# Mutating a minibinder against a Lentzea phospholipase A2

The target was phospholipase A2 from Lentzea.

Target sequence: MSTKSLRSAFVGAAASIALIFTGTPAHAVDIVAVTDDYLYSKTISQFTTTRAQQPYAGQLDWSSDGCSYSPDNPFGFKFLPTCHRHDFGYRNYKRQGRWNETNRLRIDNNFKSDMYKQCGSNWTCKRTADLYYAAVREFGGSASSTATSIQNAGLK

Starting minibinder sequence: NKLMRNALRIRGRVVDKYAKSDDNEELREGLEFVKMFEKEFYKTYGPGDPEADRKLREFKEKLERRMAEN

All structures and binding outcomes described here were computed by a model, and none was measured experimentally.

## 1. A7E

The mutation A7E, in the binder's first helix, made the modelled interaction much weaker. Alanine had only grazed target A153 and G154, and with glutamate the binder could not be placed reliably. A longer, charged side chain probably fitted poorly so near the target backbone. The starting design remained the current lead.

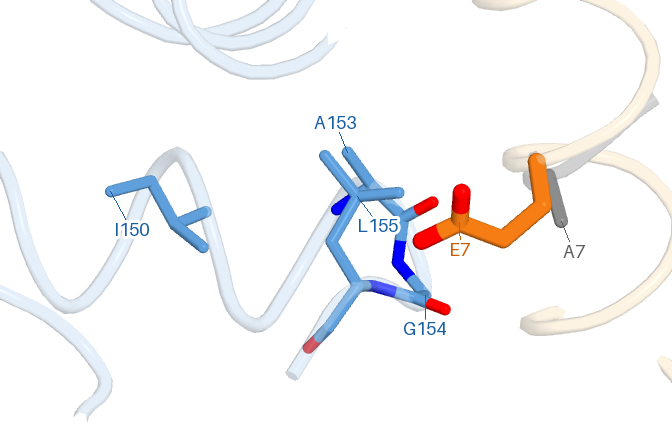
A7E is overlaid on the earlier pose, with the old side chain gray, the new one orange and target I150, A153, G154 and L155 blue. Only one of the repeated predictions is pictured each time, with dashes for its possible hydrogen bonds; the text counts only contacts that most of the models share.

## 2. F33D

With F33D, in the second helix, predicted affinity fell steeply, and the candidate was dropped. Phenylalanine had rested against target W123, R127 and L131, whereas aspartate gave no dependable complex. A short carboxylate presumably could not replace the ring's broad nonpolar surface.

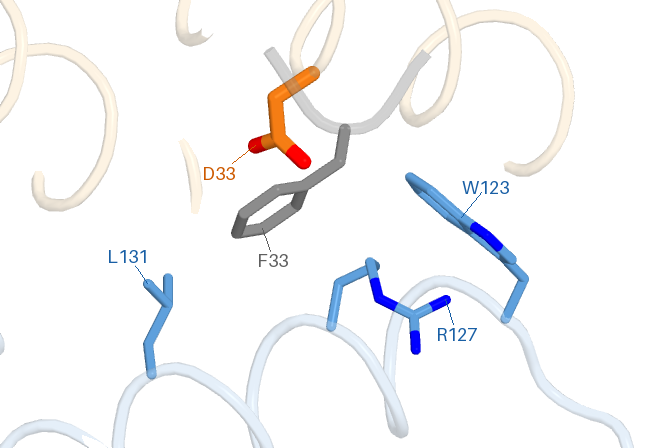
F33D is shown with target W123, R127 and L131.

## 3. F33E

F33E left the binder far less likely to bind, by the model, and was discarded. The ring's packing against target W123, R127 and L131 again gave way to an uncertain placement. Glutamate's extra reach was no remedy, suggesting that this patch needed hydrophobic cover more than a countercharge for its arginine.

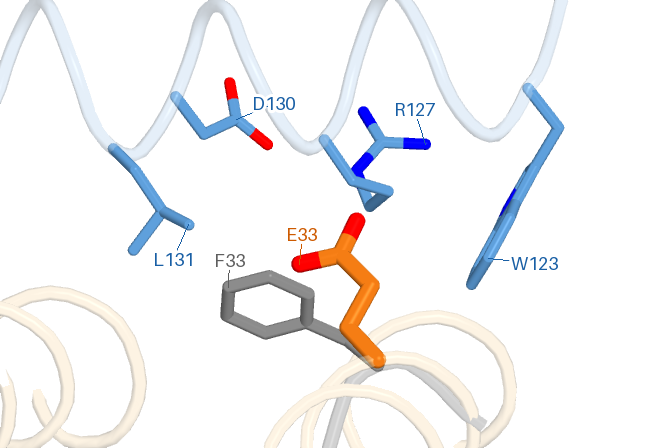
F33E is overlaid on the earlier pose beside target W123, R127, D130 and L131.

## 4. E29Y

Predicted affinity held about level with E29Y, in the second helix, so the current lead stood. Glutamate had formed a salt bridge with target R127 and both touched and hydrogen-bonded to target W123. Tyrosine kept only the packing on W123. New contacts, from binder K17 to target D130 and binder Y18 to target W123, may have offset the losses.

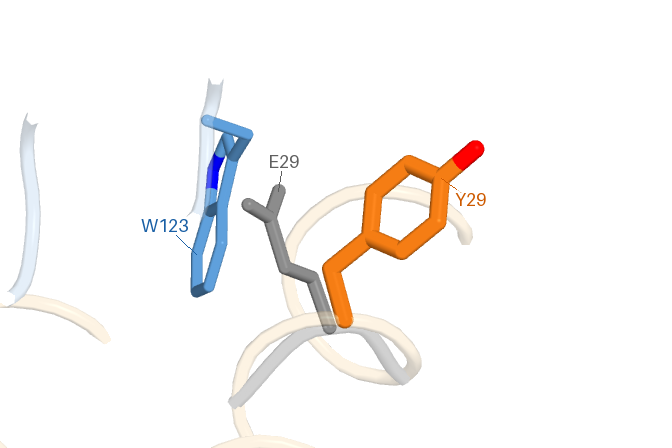
E29Y appears beside target W123, with the old binder overlaid on the new pose.

## 5. N6Y

The modelled interaction weakened with N6Y, in the first helix, and the mutation was not kept. Asparagine had lain against target F139 and A153 while hydrogen-bonding to the backbone of target N152. Tyrosine instead met target A134, with the binder docked differently. Its bulky ring probably could not reproduce the small amide's fit.

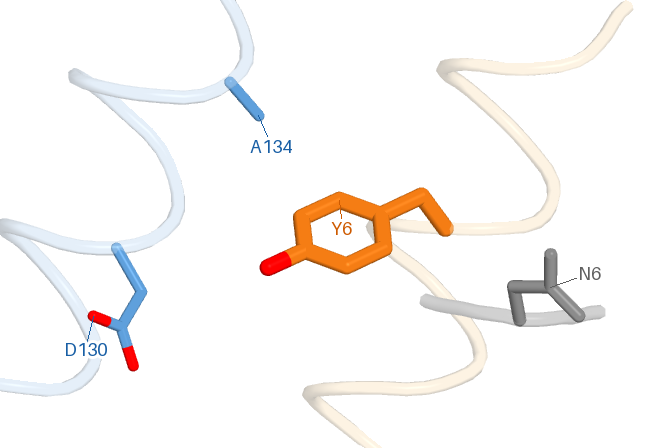
N6Y appears near target D130 and A134, with the old binder overlaid on the new pose.

## 6. N6M

N6M lowered predicted affinity and was set aside. Methionine leaned on target E138 and F139 but could not donate asparagine's hydrogen bond to the target backbone. The binder shifted, gaining contacts around target F139 and A153 while its Y18 and E29 lost hydrogen bonds to target R127 and W123, respectively. Asparagine thus seemed to help hold the binder in register.

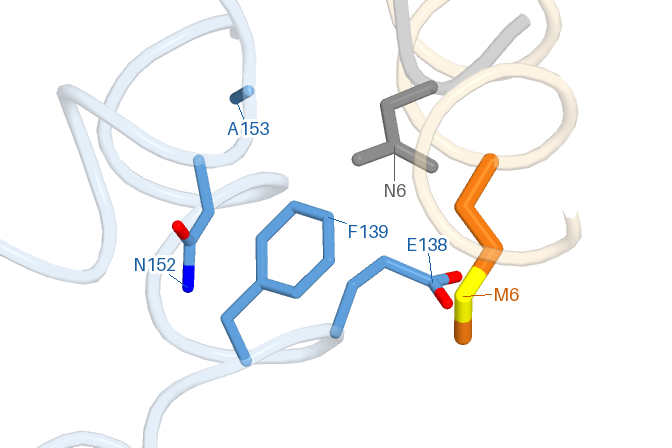
N6M is shown with target E138, F139, N152 and A153.

## 7. G30N

G30N, in the second helix, raised predicted affinity sharply, and this candidate became the current lead. Glycine had made no lasting contact, and asparagine only brushed target R127. Elsewhere, binder R11 reached target L131, binder Y18 hydrogen-bonded to target D130, and binder F33 met target T124, although binder E29 lost its hydrogen bond to target W123. The benefit may have been indirect, since replacing a flexible glycine can steady a helix and seat its neighbours better.

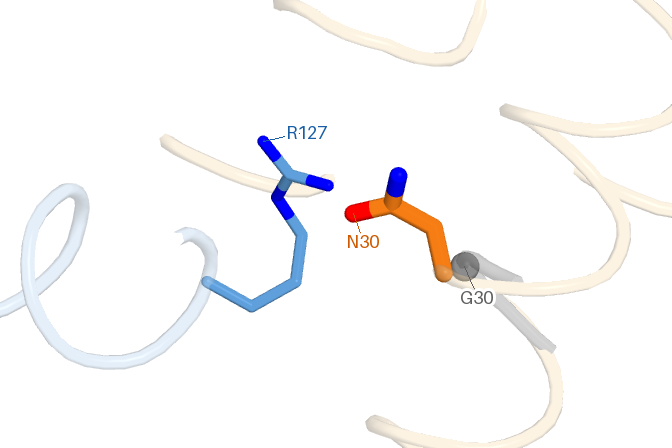
G30N appears beside target R127, with the old binder overlaid on the new pose.

## 8. L3A

By the model, L3A made the binder less likely to bind, and the current lead was retained. Leucine, early in the first helix, had touched target N152, while alanine found no consistent partner. Binder I10 also lost contact with target L131. The shorter side chain may have left this end of the helix less supported.

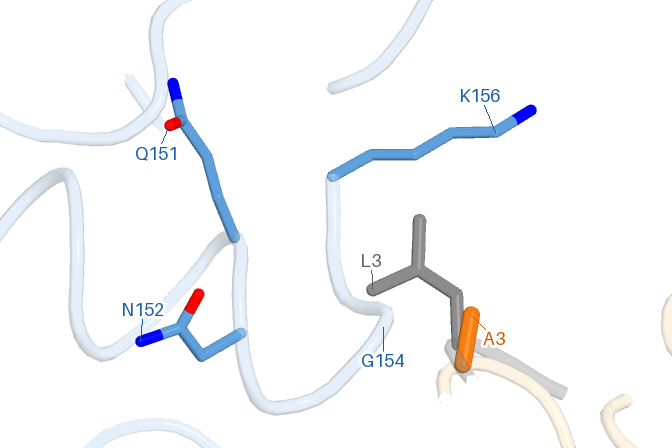
L3A is shown with target Q151, N152, G154 and K156.

## 9. L3E+E25D

The modelled interaction grew stronger with L3E+E25D, and both mutations were carried forward. Binder E3 lay against target G154, where leucine had met target N152. Position 25, in the second helix, had no persistent target contact before or after. Binder N30 gained a hydrogen bond to target R127, while binder N6 drew away from target A153, and binder I10 and R11 from target L131. This comparison alone could not assign the gain to either mutation.

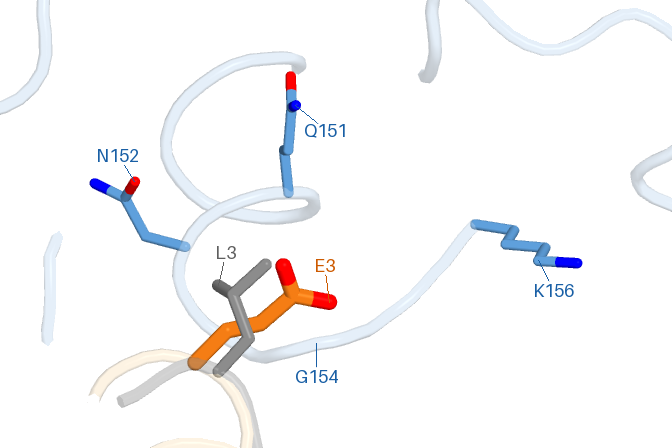
L3E is shown with target Q151, N152, G154 and K156.

## 10. N6L+N30Q

Predicted affinity dropped heavily with N6L+N30Q, and the pair was rejected. Binder N6 and N30 had hydrogen-bonded to the target's N152 backbone and R127, respectively, but the candidate had no trustworthy bound arrangement. Leucine lacks a side-chain amide and glutamine holds one farther out, so either change could have disturbed those bonds.

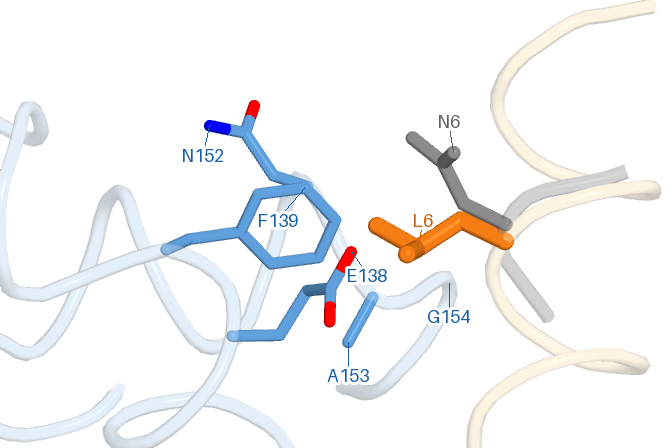
N6L is overlaid on the earlier pose near target E138, F139, N152, A153 and G154.

## 11. E3L

The reversion E3L left the modelled interaction essentially unchanged, so the current lead kept glutamate. Position 3 moved from target G154 back to N152, the earlier packing on target A153 and L131 returned, and binder N30 lost its bond to target R127. Because this candidate still carried D25, the result hinted that E25D had contributed to the earlier gain, though no direct contact explained how.

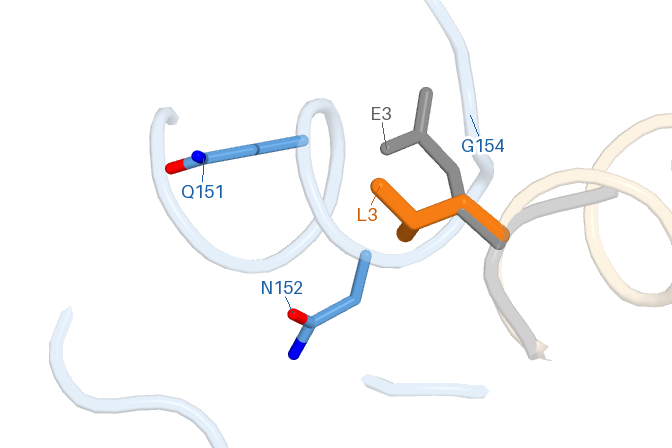
E3L is shown with target Q151, N152 and G154.

## 12. Y18F

With Y18F, in the first helix, the binder was about as likely to bind, by the model, and tyrosine was retained. Tyrosine had pressed against target R127 and D130 and hydrogen-bonded to the latter, whereas phenylalanine touched only R127. Binder E29 and N30 lost their polar links to that arginine, while binder F33 gained contact with target W123. The hydroxyl appeared dispensable while the ring remained.

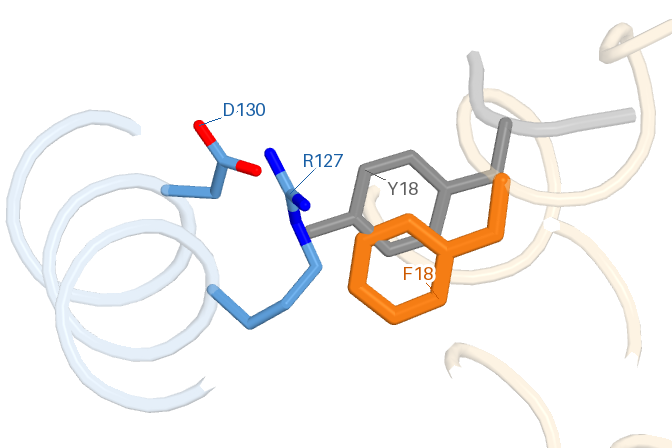
Y18F is shown with target R127 and D130.

## 13. R9V+Y18K

R9V+Y18K, both in the first helix, greatly weakened the modelled interaction and went no further. Binder R9 had formed a salt bridge with target E138, while valine made no sustained contact. Binder K18 paired with target D130 but brought a positive charge near target R127, where the ring had rested. The lost bridge, the missing ring and the repulsion were all plausible causes that this candidate could not separate.

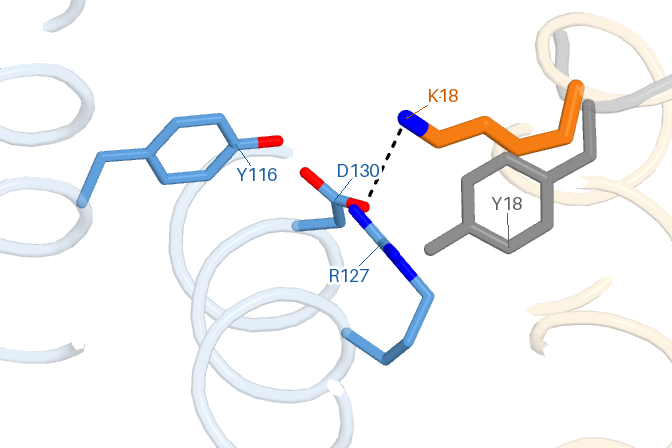
Y18K is shown with target Y116, R127 and D130.

## 14. R13N

A large fall in predicted affinity followed R13N, in the first helix, leaving the current lead in place. Arginine had formed a salt bridge with target E138, which the shorter, neutral asparagine scarcely reached. Binder N30 also lost its bond to target R127. Contacts gained elsewhere did not compensate, suggesting that the charge pair was important.

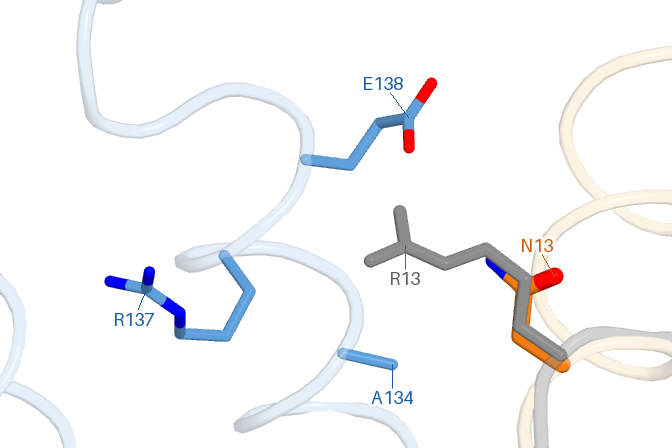
R13N is shown with target A134, R137 and E138.

## 15. N6S+F33K

The model rated N6S+F33K far less likely to bind, and neither mutation was adopted. Binder N6 had engaged target F139 and the N152 backbone, while binder F33 had covered target T124, R127, T128 and L131. The candidate could not be docked with any certainty. Serine may have been too short for the hydrogen bond, or lysine ill suited to a partly nonpolar patch containing arginine, or both.

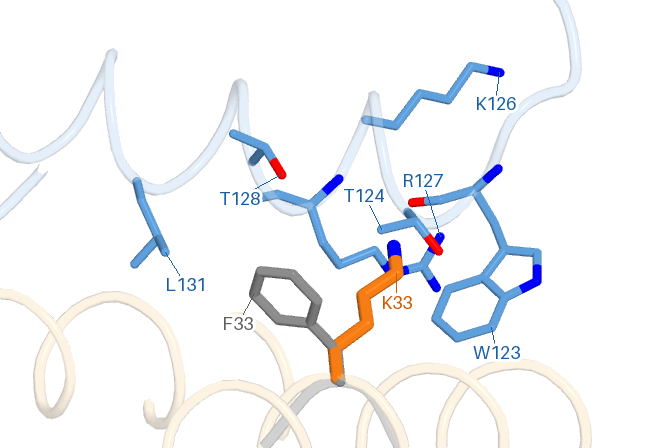
F33K is overlaid on the earlier pose among target residues including W123, T124, R127, T128 and L131.

## 16. R11Q

Predicted affinity rose with R11Q, in the first helix, making this candidate the current lead. Arginine had only skimmed target L131, A153, G154 and L155, whereas glutamine settled against L131. Binder A7 gained a backbone-to-backbone hydrogen bond with target A153 and contact with target G154, and binder N6 again touched target A153. Meanwhile, binder E3 left target G154, and binder I10 left target F139 and A153. The smaller, neutral side chain may have let the helix sit closer to the target backbone.

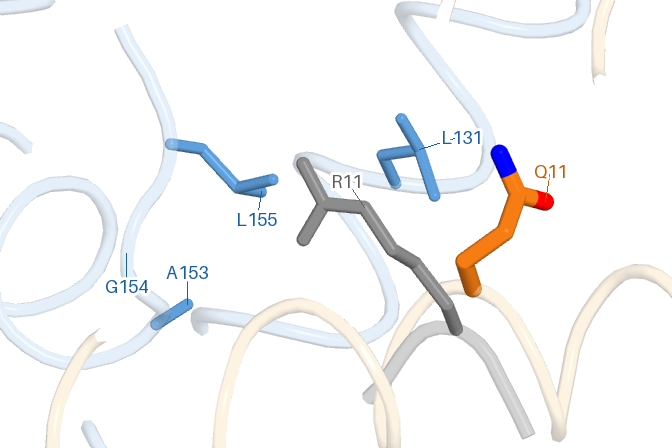
R11Q is shown with target L131, A153, G154 and L155.

## The final design and what the target favored

The best design was candidate 16, which carried L3E+R11Q+E25D+G30N. Its predicted affinity was far above that of the starting binder, and its interface was modelled with confidence.

Final sequence: NKEMRNALRIQGRVVDKYAKSDDNDELRENLEFVKMFEKEFYKTYGPGDPEADRKLREFKEKLERRMAEN

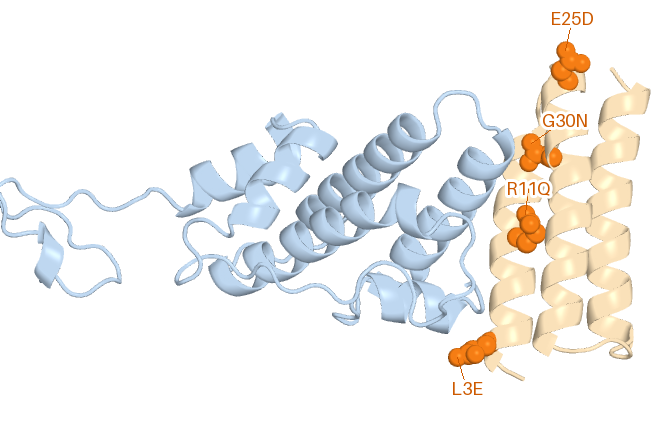
The whole final complex is shown with the target pale blue, the binder pale orange and side chains that differ from the start as orange spheres.

The predictions favored nonpolar cover for the target helix running from W123 past L131. Binder F33 lay on target W123, T124, R127 and L131, with binder I10, Q11, V14 and F37 also gathered around L131. Binder E29 and E32 flanked target W123, and binder M36 met target T124. Every candidate with a charged residue at binder position 33 fared far worse.

Along the binder's first helix, the model favored asparagine at 6 for its hydrogen bond to the target backbone, small alanine at 7, and glutamine over arginine at 11. Binder R9 and R13 paired with target E138, although only R13 was tested alone. Glutamate at 7, bulkier residues at 6 and a short neutral residue at 13 were changes to avoid.

At binder position 30, the predictions strongly preferred asparagine to glycine, although it made no firm target contact in the final complex. They allowed more freedom elsewhere on the binder, accepting leucine or glutamate at 3 (where alanine fared worse), tyrosine or phenylalanine at 18, and glutamate or tyrosine at 29.